Interviewer: The target is a tail fiber assembly protein from Paenibacillus, possibly just one domain of it. Its sequence is: MSKIGPKVYYRKTTGEVIYITSQVESPWAVETTKEQDMGFYPQLKGFDPEQVDVLKLEFDKYTEDFTRAKSYWVNPDTGKLEFAYVDTGESKPDYQAPLTEQVSDLKARQDSTEAALLALMDVTKA

The binder is a 117-residue nanobody, numbered straight along the chain rather than by an antibody scheme. It starts as: QVQLQESGGGLVQPGGSLRLSCAASGSISRIRYMGWYRQAPGKQREPVAISDIFGPAHYAEPVKGRFTISRDNAQNKVYLQMNSLKPEDTAVYYCWLDAGIDSGYSWGQGTQVTVSS

Folding the sequences together gives this model.
Amino acid sequence: MSKIGPKVYYRKTTGEVIYITSQVESPWAVETTKEQDMGFYPQLKGFDPEQVDVLKLEFDKYTEDFTRAKSYWVNPDTGKLEFAYVDTGESKPDYQAPLTEQVSDLKARQDSTEAALLALMDVTKA
Amino acid sequence: QVQLQESGGGLVQPGGSLRLSCAASGSISRIRYMGWYRQAPGKQREPVAISDIFGPAHYAEPVKGRFTISRDNAQNKVYLQMNSLKPEDTAVYYCWLDAGIDSGYSWGQGTQVTVSS
Repeated sequence: MSKIGPKVYYRKTTGEVIYITSQVESPWAVETTKEQDMGFYPQLKGFDPEQVDVLKLEFDKYTEDFTRAKSYWVNPDTGKLEFAYVDTGESKPDYQAPLTEQVSDLKARQDSTEAALLALMDVTKA
Repeated sequence: QVQLQESGGGLVQPGGSLRLSCAASGSISRIRYMGWYRQAPGKQREPVAISDIFGPAHYAEPVKGRFTISRDNAQNKVYLQMNSLKPEDTAVYYCWLDAGIDSGYSWGQGTQVTVSS
């Protein structure tokens, strides 16, 4: 069973998301090229390919983030997908890293701190 | 939101034919994949056929040569022509299509196909 994640097409200079392709789970799913997608989806037609970039997402990884977010973009400085989860009432959304990644990062830091504490305890025994 | 409605199922004798239809409605972008899955009693849902606008259709081995998938892109419809039906084809048949970023792809409610003498 092949699992193909979504592809986020966005404007390189602004990070504005133009279109996100569907993810697919099928034994026969085949990844498409940028050229195929830009010729197929109406939302992508008329864009200069050099002005558009694509960000490939893992299958099902950000489903909860897309469900909860009010808006999203690709930060042009980092090239990473970011989400705004609350409506601040301001014209500029409060973009942040996906909550999915923030939780994973916090867990990783917690594990590293525990490992460092255990290592320090062993050194003090010696 | 995308809504799918299957039709064309029923009771048929072995060796017979049925043509399933599925109509998609709602807020739909252009659809790359349309396909059919089936689920027999007590079994997992299994793929039957897929139509990919960029390439050839694909079929599960048990149905190759007997089933034909086709699509009407203007009306967002997909069809499954089932010929030379066998009792092992008895299942609920589900259509699906890729519908957008929020769901990955959508499923219909299913249509029952029963092949029995």

Where is the site?

Designer: It centers on the target's strands and loops from Tyr19 to Thr32, with helical stretches around Phe40 and Phe66. The structures and outcomes here are all predictions, with no binding measurements behind them.

Interviewer: Take the binder's arginine 32 to alanine, in CDR1, with glycine 100 to glutamate, in CDR3. What do the old residues touch?

Designer: The model can't place the starting nanobody reliably, so there are no contacts to name. The pair is computed to be unfavorable. Its pose is uncertain too, and neither swap can be singled out.

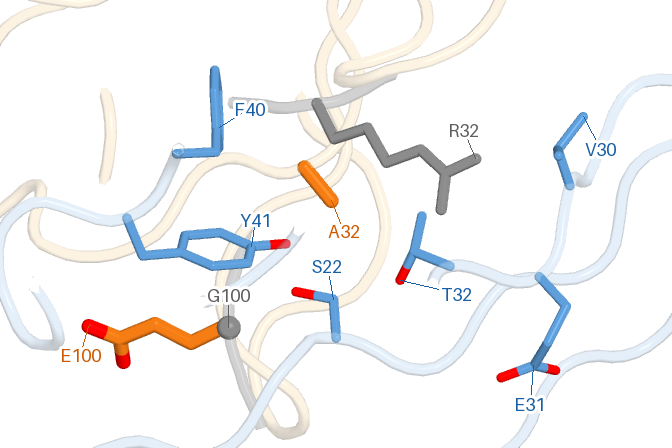
Arginine 32 to alanine and glycine 100 to glutamate, with old side chains gray, new ones orange, and target residues including Ser22, Val30 and Phe40 blue. Each close-up shows one of several predicted models, with close polar atoms joined by dashes; the text goes by what most predictions agree on, which may be fewer bonds.

Interviewer: What about arginine 32 to asparagine, plus tyrosine 105 to histidine in CDR3?

Designer: By the model, this variant is less likely to bind. Both side chains shrink and a positive charge goes, but no trustworthy pose shows which change matters.

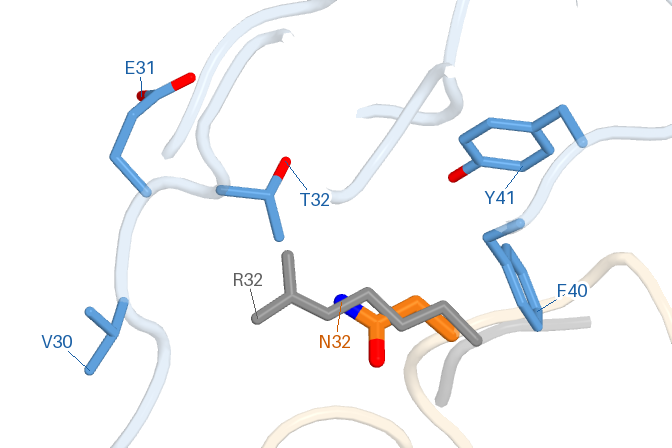
Arginine 32 to asparagine, near target Val30, Thr32 and Phe40.

Interviewer: And arginine 32 to glutamate alone?

Designer: The charge reversal is computed to be unfavorable. The pose stays unresolved, but with only one swap, I infer that arginine's charge or reach is useful here.

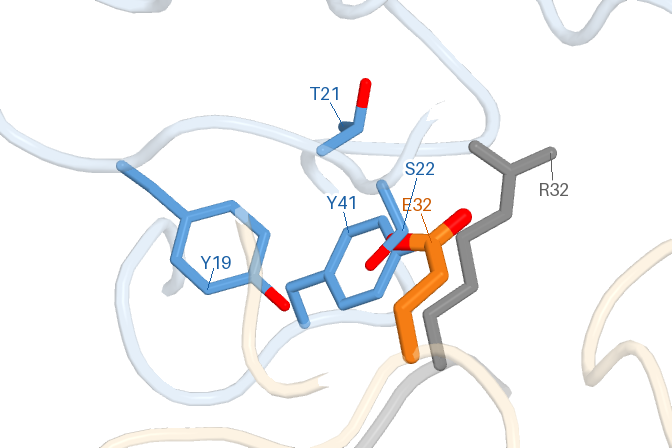
Arginine 32 to glutamate, with the old binder overlaid on the new pose near target Tyr19, Ser22 and Tyr41.

Interviewer: Suppose CDR1 takes arginine 30 to lysine and tyrosine 33 to tryptophan.

Designer: The variant is about as likely to bind, by the model, and is not kept. One swap preserves a positive charge and the other an aromatic ring, which may explain the indifference, though the placement remains unreliable.

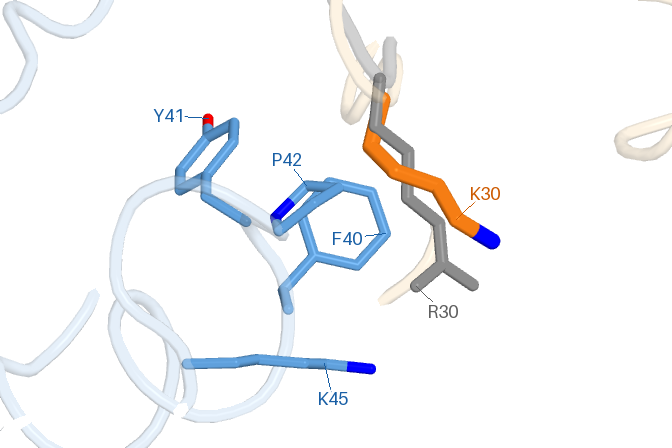
Arginine 30 to lysine, beside target Phe40, Pro42 and Lys45.

Interviewer: How does tyrosine 33 to proline fare with glycine 104 to glutamate, in CDR3?

Designer: Together they are computed to be unfavorable. Proline restricts the backbone, and replacing glycine removes flexibility, so either could disturb a loop. There are no dependable contacts to check that against.

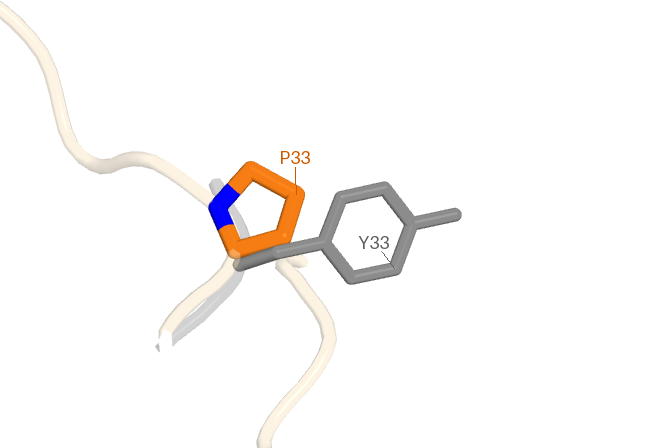
Tyrosine 33 to proline, with the old binder overlaid on the new pose and no target residue close enough to draw.

Interviewer: What does isoleucine 31 to serine do in CDR1?

Designer: It is computed to be roughly neutral. Trading a hydrophobic side chain for a small polar one leaves the pose in doubt, and the parent sequence stays.

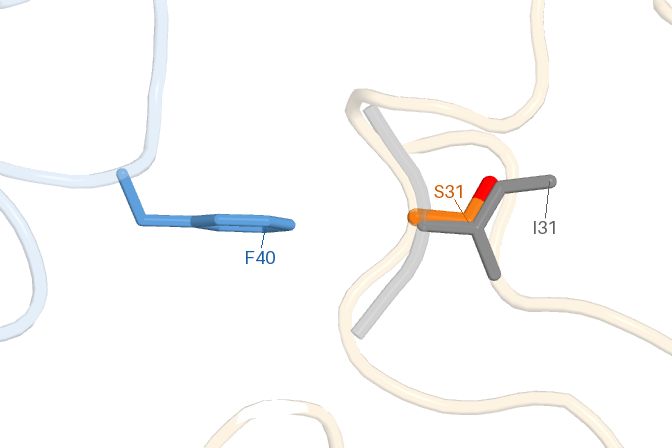
Isoleucine 31 to serine, near target Phe40.

Interviewer: Consider tyrosine 59 to phenylalanine in CDR2, with isoleucine 101 to leucine in CDR3.

Designer: The modelled chance of binding hardly moves. These are mild changes, a lost hydroxyl and a shifted branch, and they give no settled pose. Neither is retained.

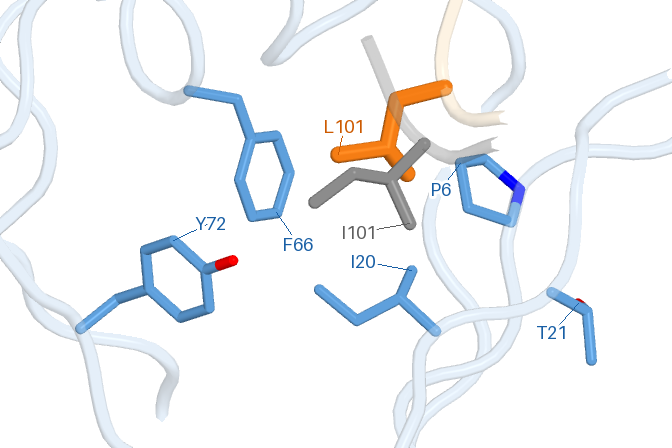
Isoleucine 101 to leucine, near target Pro6, Ile20 and Phe66.

Interviewer: What about two aromatics in CDR3, aspartate 98 to tyrosine and glycine 104 to phenylalanine?

Designer: The old residues have no assignable partners, and the pair is computed to be about neutral, so it is left behind. Contacts do emerge: Tyr98 lies against the target's Gln23 and Val24 and hydrogen-bonds to its Glu25 backbone, while Phe104 finds no consistent partner. New contacts alone need not improve a design.

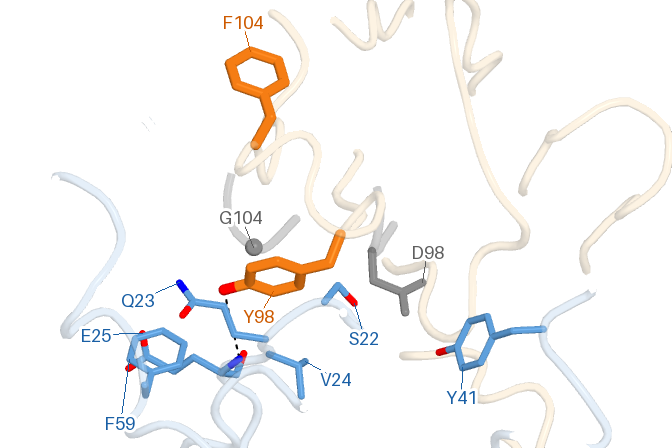
Aspartate 98 to tyrosine and glycine 104 to phenylalanine, with target Gln23, Val24 and Glu25 among the residues drawn.

Interviewer: And arginine 32 to alanine with tyrosine 33 to asparagine?

Designer: That makes binding less likely, by the model, with no credible pose. The result fits the other replacements of the binder's Arg32, although losing the neighboring ring may also contribute.

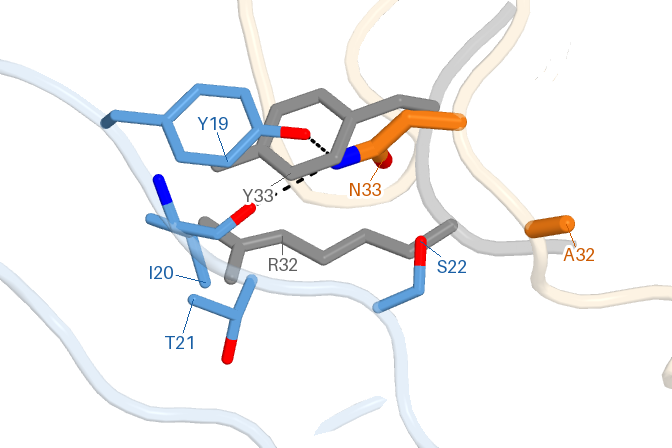
Tyrosine 33 to asparagine and arginine 32 to alanine, with the old binder overlaid on the new pose near target Tyr19 through Ser22.

Interviewer: How about arginine 32 to glutamate alongside phenylalanine 54 to leucine, in CDR2?

Designer: The combination is computed to be unfavorable, again without a dependable placement. Glutamate already has that effect alone, so we learn little about the leucine.

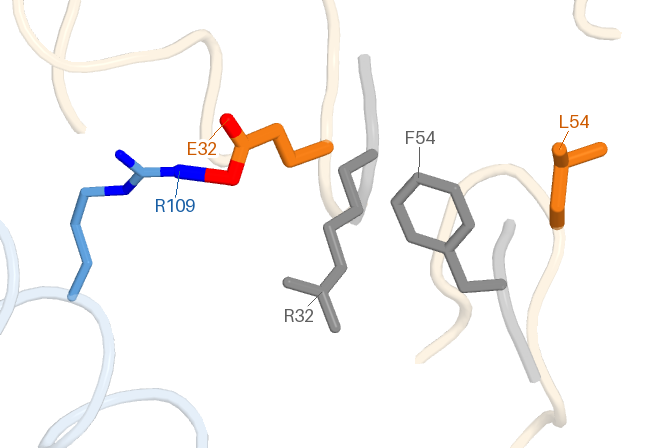
Arginine 32 to glutamate and phenylalanine 54 to leucine, with the old binder overlaid on the new pose and target Arg109 drawn.

Interviewer: What happens with isoleucine 101 to methionine?

Designer: Isoleucine has no established contacts, and the swap is computed to make little difference, so the parent sequence stands. Methionine does settle against the target's Pro6, Ile20 and Phe66, a nonpolar patch that plausibly suits its flexible, oily side chain.

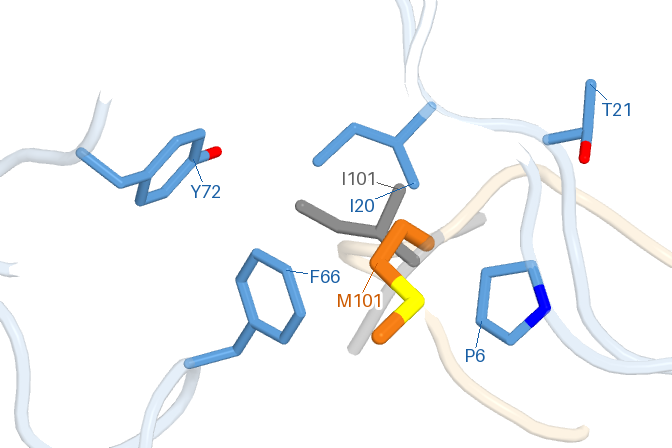
Isoleucine 101 to methionine, beside target Pro6, Ile20 and Phe66.

Interviewer: And phenylalanine 54 to isoleucine?

Designer: By the model, the nanobody becomes less likely to bind. Isoleucine is still hydrophobic but branches next to the backbone, which might fit this loop poorly. With both poses uncertain, that is only a guess.

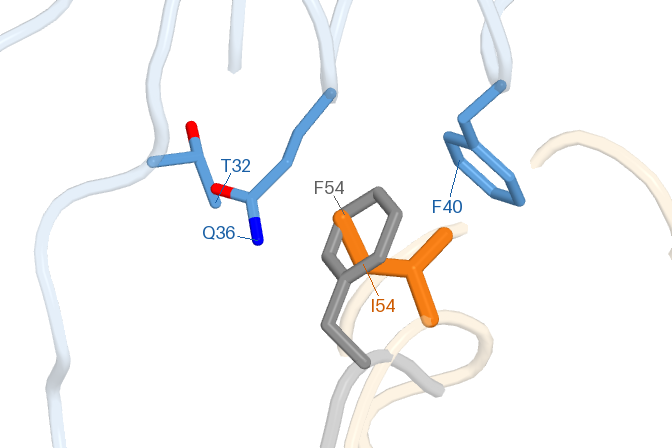
Phenylalanine 54 to isoleucine, near target Thr32, Gln36 and Phe40.

Interviewer: Next door in CDR2, what does isoleucine 53 to tyrosine do?

Designer: Isoleucine's partners are unknown, and this swap is computed to be favorable. The pose is now defined, with Tyr53 resting on the target's Phe40. A broad aromatic face probably covers that ring better than isoleucine can. This variant becomes the parent sequence.

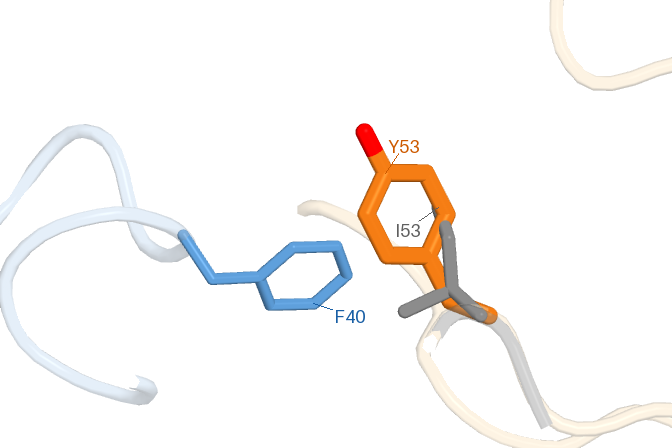
Isoleucine 53 to tyrosine, next to target Phe40.

Interviewer: On that background, what about arginine 32 to glutamate?

Designer: Here the binder's Arg32 hydrogen-bonds to the backbone of target Val30 and leans on Thr32 and Phe40. The swap is computed to be strongly unfavorable, and the defined pose is lost. Glutamate is shorter and cannot donate a hydrogen bond to a backbone carbonyl. Arginine's reach and donor groups may be what every replacement here lacks.

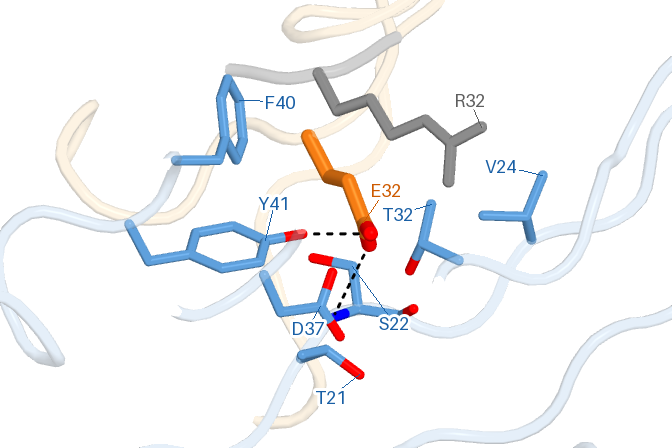
Arginine 32 to glutamate, among target residues including Thr32, Asp37 and Phe40.

Interviewer: What of tyrosine 33 to tryptophan with glycine 100 to threonine?

Designer: Tyr33 touches the target's Val24 and Ala29 and hydrogen-bonds to its Val30 backbone, while Gly100 just grazes Tyr19 and Ser22. The variant is no more or less likely to bind, by the model, and is set aside. Trp33 meets target Ile4 and Val24 but lacks the hydrogen bond, perhaps an even trade. Thr100 only brushes Tyr19, Ile20 and Ser22.

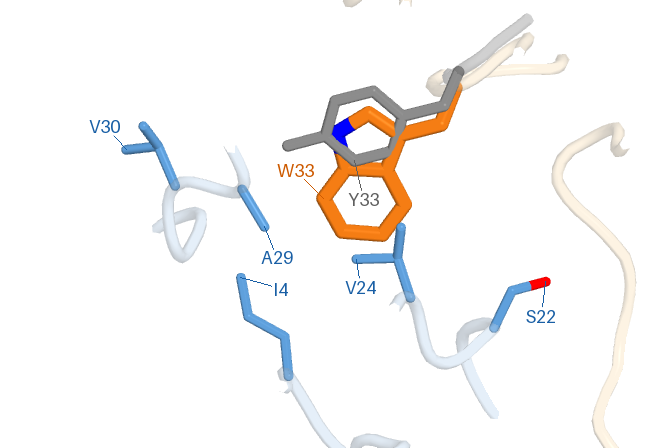
Tyrosine 33 to tryptophan, near target Ile4, Val24, Ala29 and Val30.

Interviewer: Take aspartate 98 to threonine with isoleucine 101 to tryptophan.

Designer: Asp98 sits against the target's Ser22, and Ile101 makes no lasting contact. This pair is computed to be favorable, and both swaps join the parent sequence. Thr98 stays on Ser22 without the charge, while Trp101 reaches target Ile20 and Phe66. Its large ring may cover that patch more fully than leucine or methionine, but those belong to an earlier background, and the threonine could share the credit.

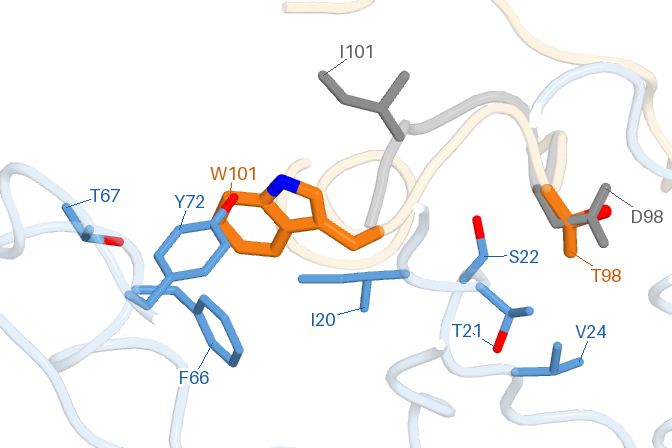
Isoleucine 101 to tryptophan and aspartate 98 to threonine, with the old binder overlaid on the new pose near target Ile20, Ser22 and Phe66.

Interviewer: And phenylalanine 54 to leucine with serine 103 to proline, in CDR3?

Designer: Phe54 rests on the target's Phe40, and Ser103 has only a glancing contact with Ser22. By the model, this variant is far more likely to bind, so both swaps carry forward. Leu54 keeps the Phe40 contact, and Pro103 nestles against target Thr63 and Phe66. Elsewhere, the binder's Trp101 gains Pro6 and Gln23, and its framework Ala60 meets Trp28. Proline may stiffen CDR3 in a useful shape while adding nonpolar surface, though its effect can't be separated from leucine's.

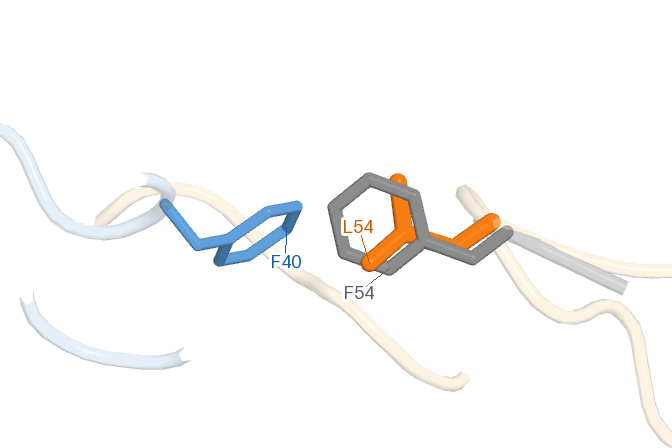
Phenylalanine 54 to leucine, beside target Phe40.

Interviewer: What does arginine 30 to tryptophan do?

Designer: The binder's Arg30 hydrogen-bonds to the backbone of target Phe40 and lies along Phe40 and Pro42. Replacing it is computed to be strongly unfavorable. Trp30 touches Tyr19 and Pro42, but the hydrogen bond is gone. The binder's Ser29 also loses its packing on Tyr19 and its hydrogen bonds to Tyr19 and Gln43. Arg32 gains a bond to the Val30 backbone and Thr98 a contact with Val24, apparently too little to compensate. The bulky ring probably displaces Ser29, whereas slender lysine is tolerated in the earlier, uncertain pose.

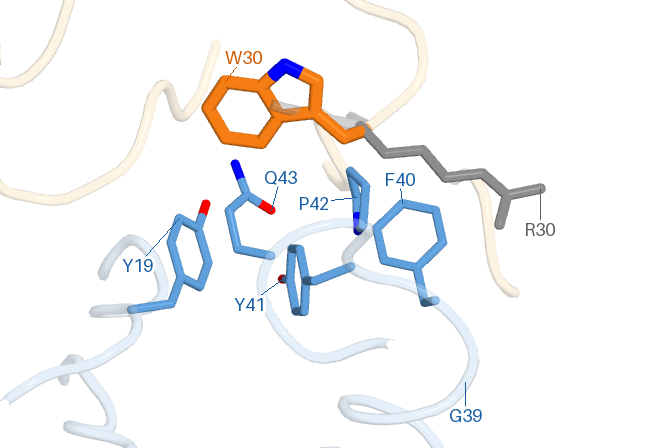
Arginine 30 to tryptophan, near target Tyr19, Phe40, Pro42 and Gln43.

Interviewer: Which design comes out best overall?

Designer: The one with isoleucine 53 to tyrosine, phenylalanine 54 to leucine, aspartate 98 to threonine, isoleucine 101 to tryptophan and serine 103 to proline. By the model, it is far more likely to bind than the start, although confidence in its interface is only moderate. Its sequence is: QVQLQESGGGLVQPGGSLRLSCAASGSISRIRYMGWYRQAPGKQREPVAISDYLGPAHYAEPVKGRFTISRDNAQNKVYLQMNSLKPEDTAVYYCWLTAGWDPGYSWGQGTQVTVSS

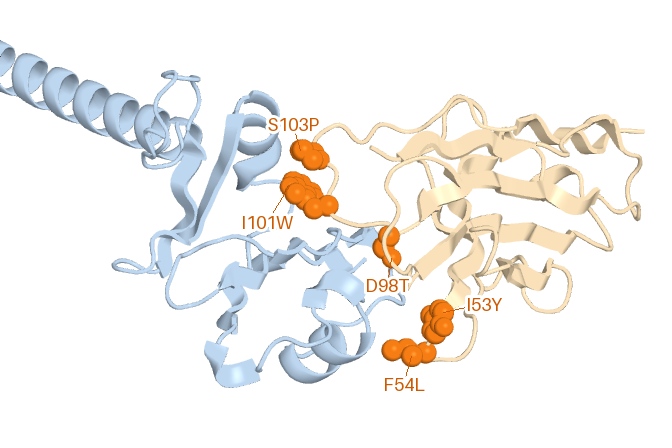
The whole final complex, with the target pale blue, the binder pale orange and the side chains that differ from the start as orange spheres.

Interviewer: So what does this target want from a binder?

Designer: The predictions favor covering two hydrophobic patches. Around the target's Phe40, that means an aromatic at binder position 53, with leucine at 54 and arginines at 30 and 32. Around its Pro6, Ile20 and Phe66, they favor a large ring at 101 and proline at 103, each supported only as half of a pair.

Hydrogen bonds surround those patches. The binder's small, polar Ser29 pairs with target Tyr19 and Gln43, while its Arg30, Tyr33 and Tyr37 reach the backbones of Phe40, Val30 and Glu25, respectively. Beside an uncharged Thr98, the CDR3 backbone bonds to target Ser22 and Ile20. The binder's Pro47, Ile50, His58 and Ala60 gather around target Trp28, and its Trp96 lies on Val24 and Ser26, though no swap tests those positions.

The predictions argue against replacing Arg32, particularly with glutamate, and against a bulky ring at 30. More tentatively, they discourage isoleucine at 54 and giving up the aromatic at 33.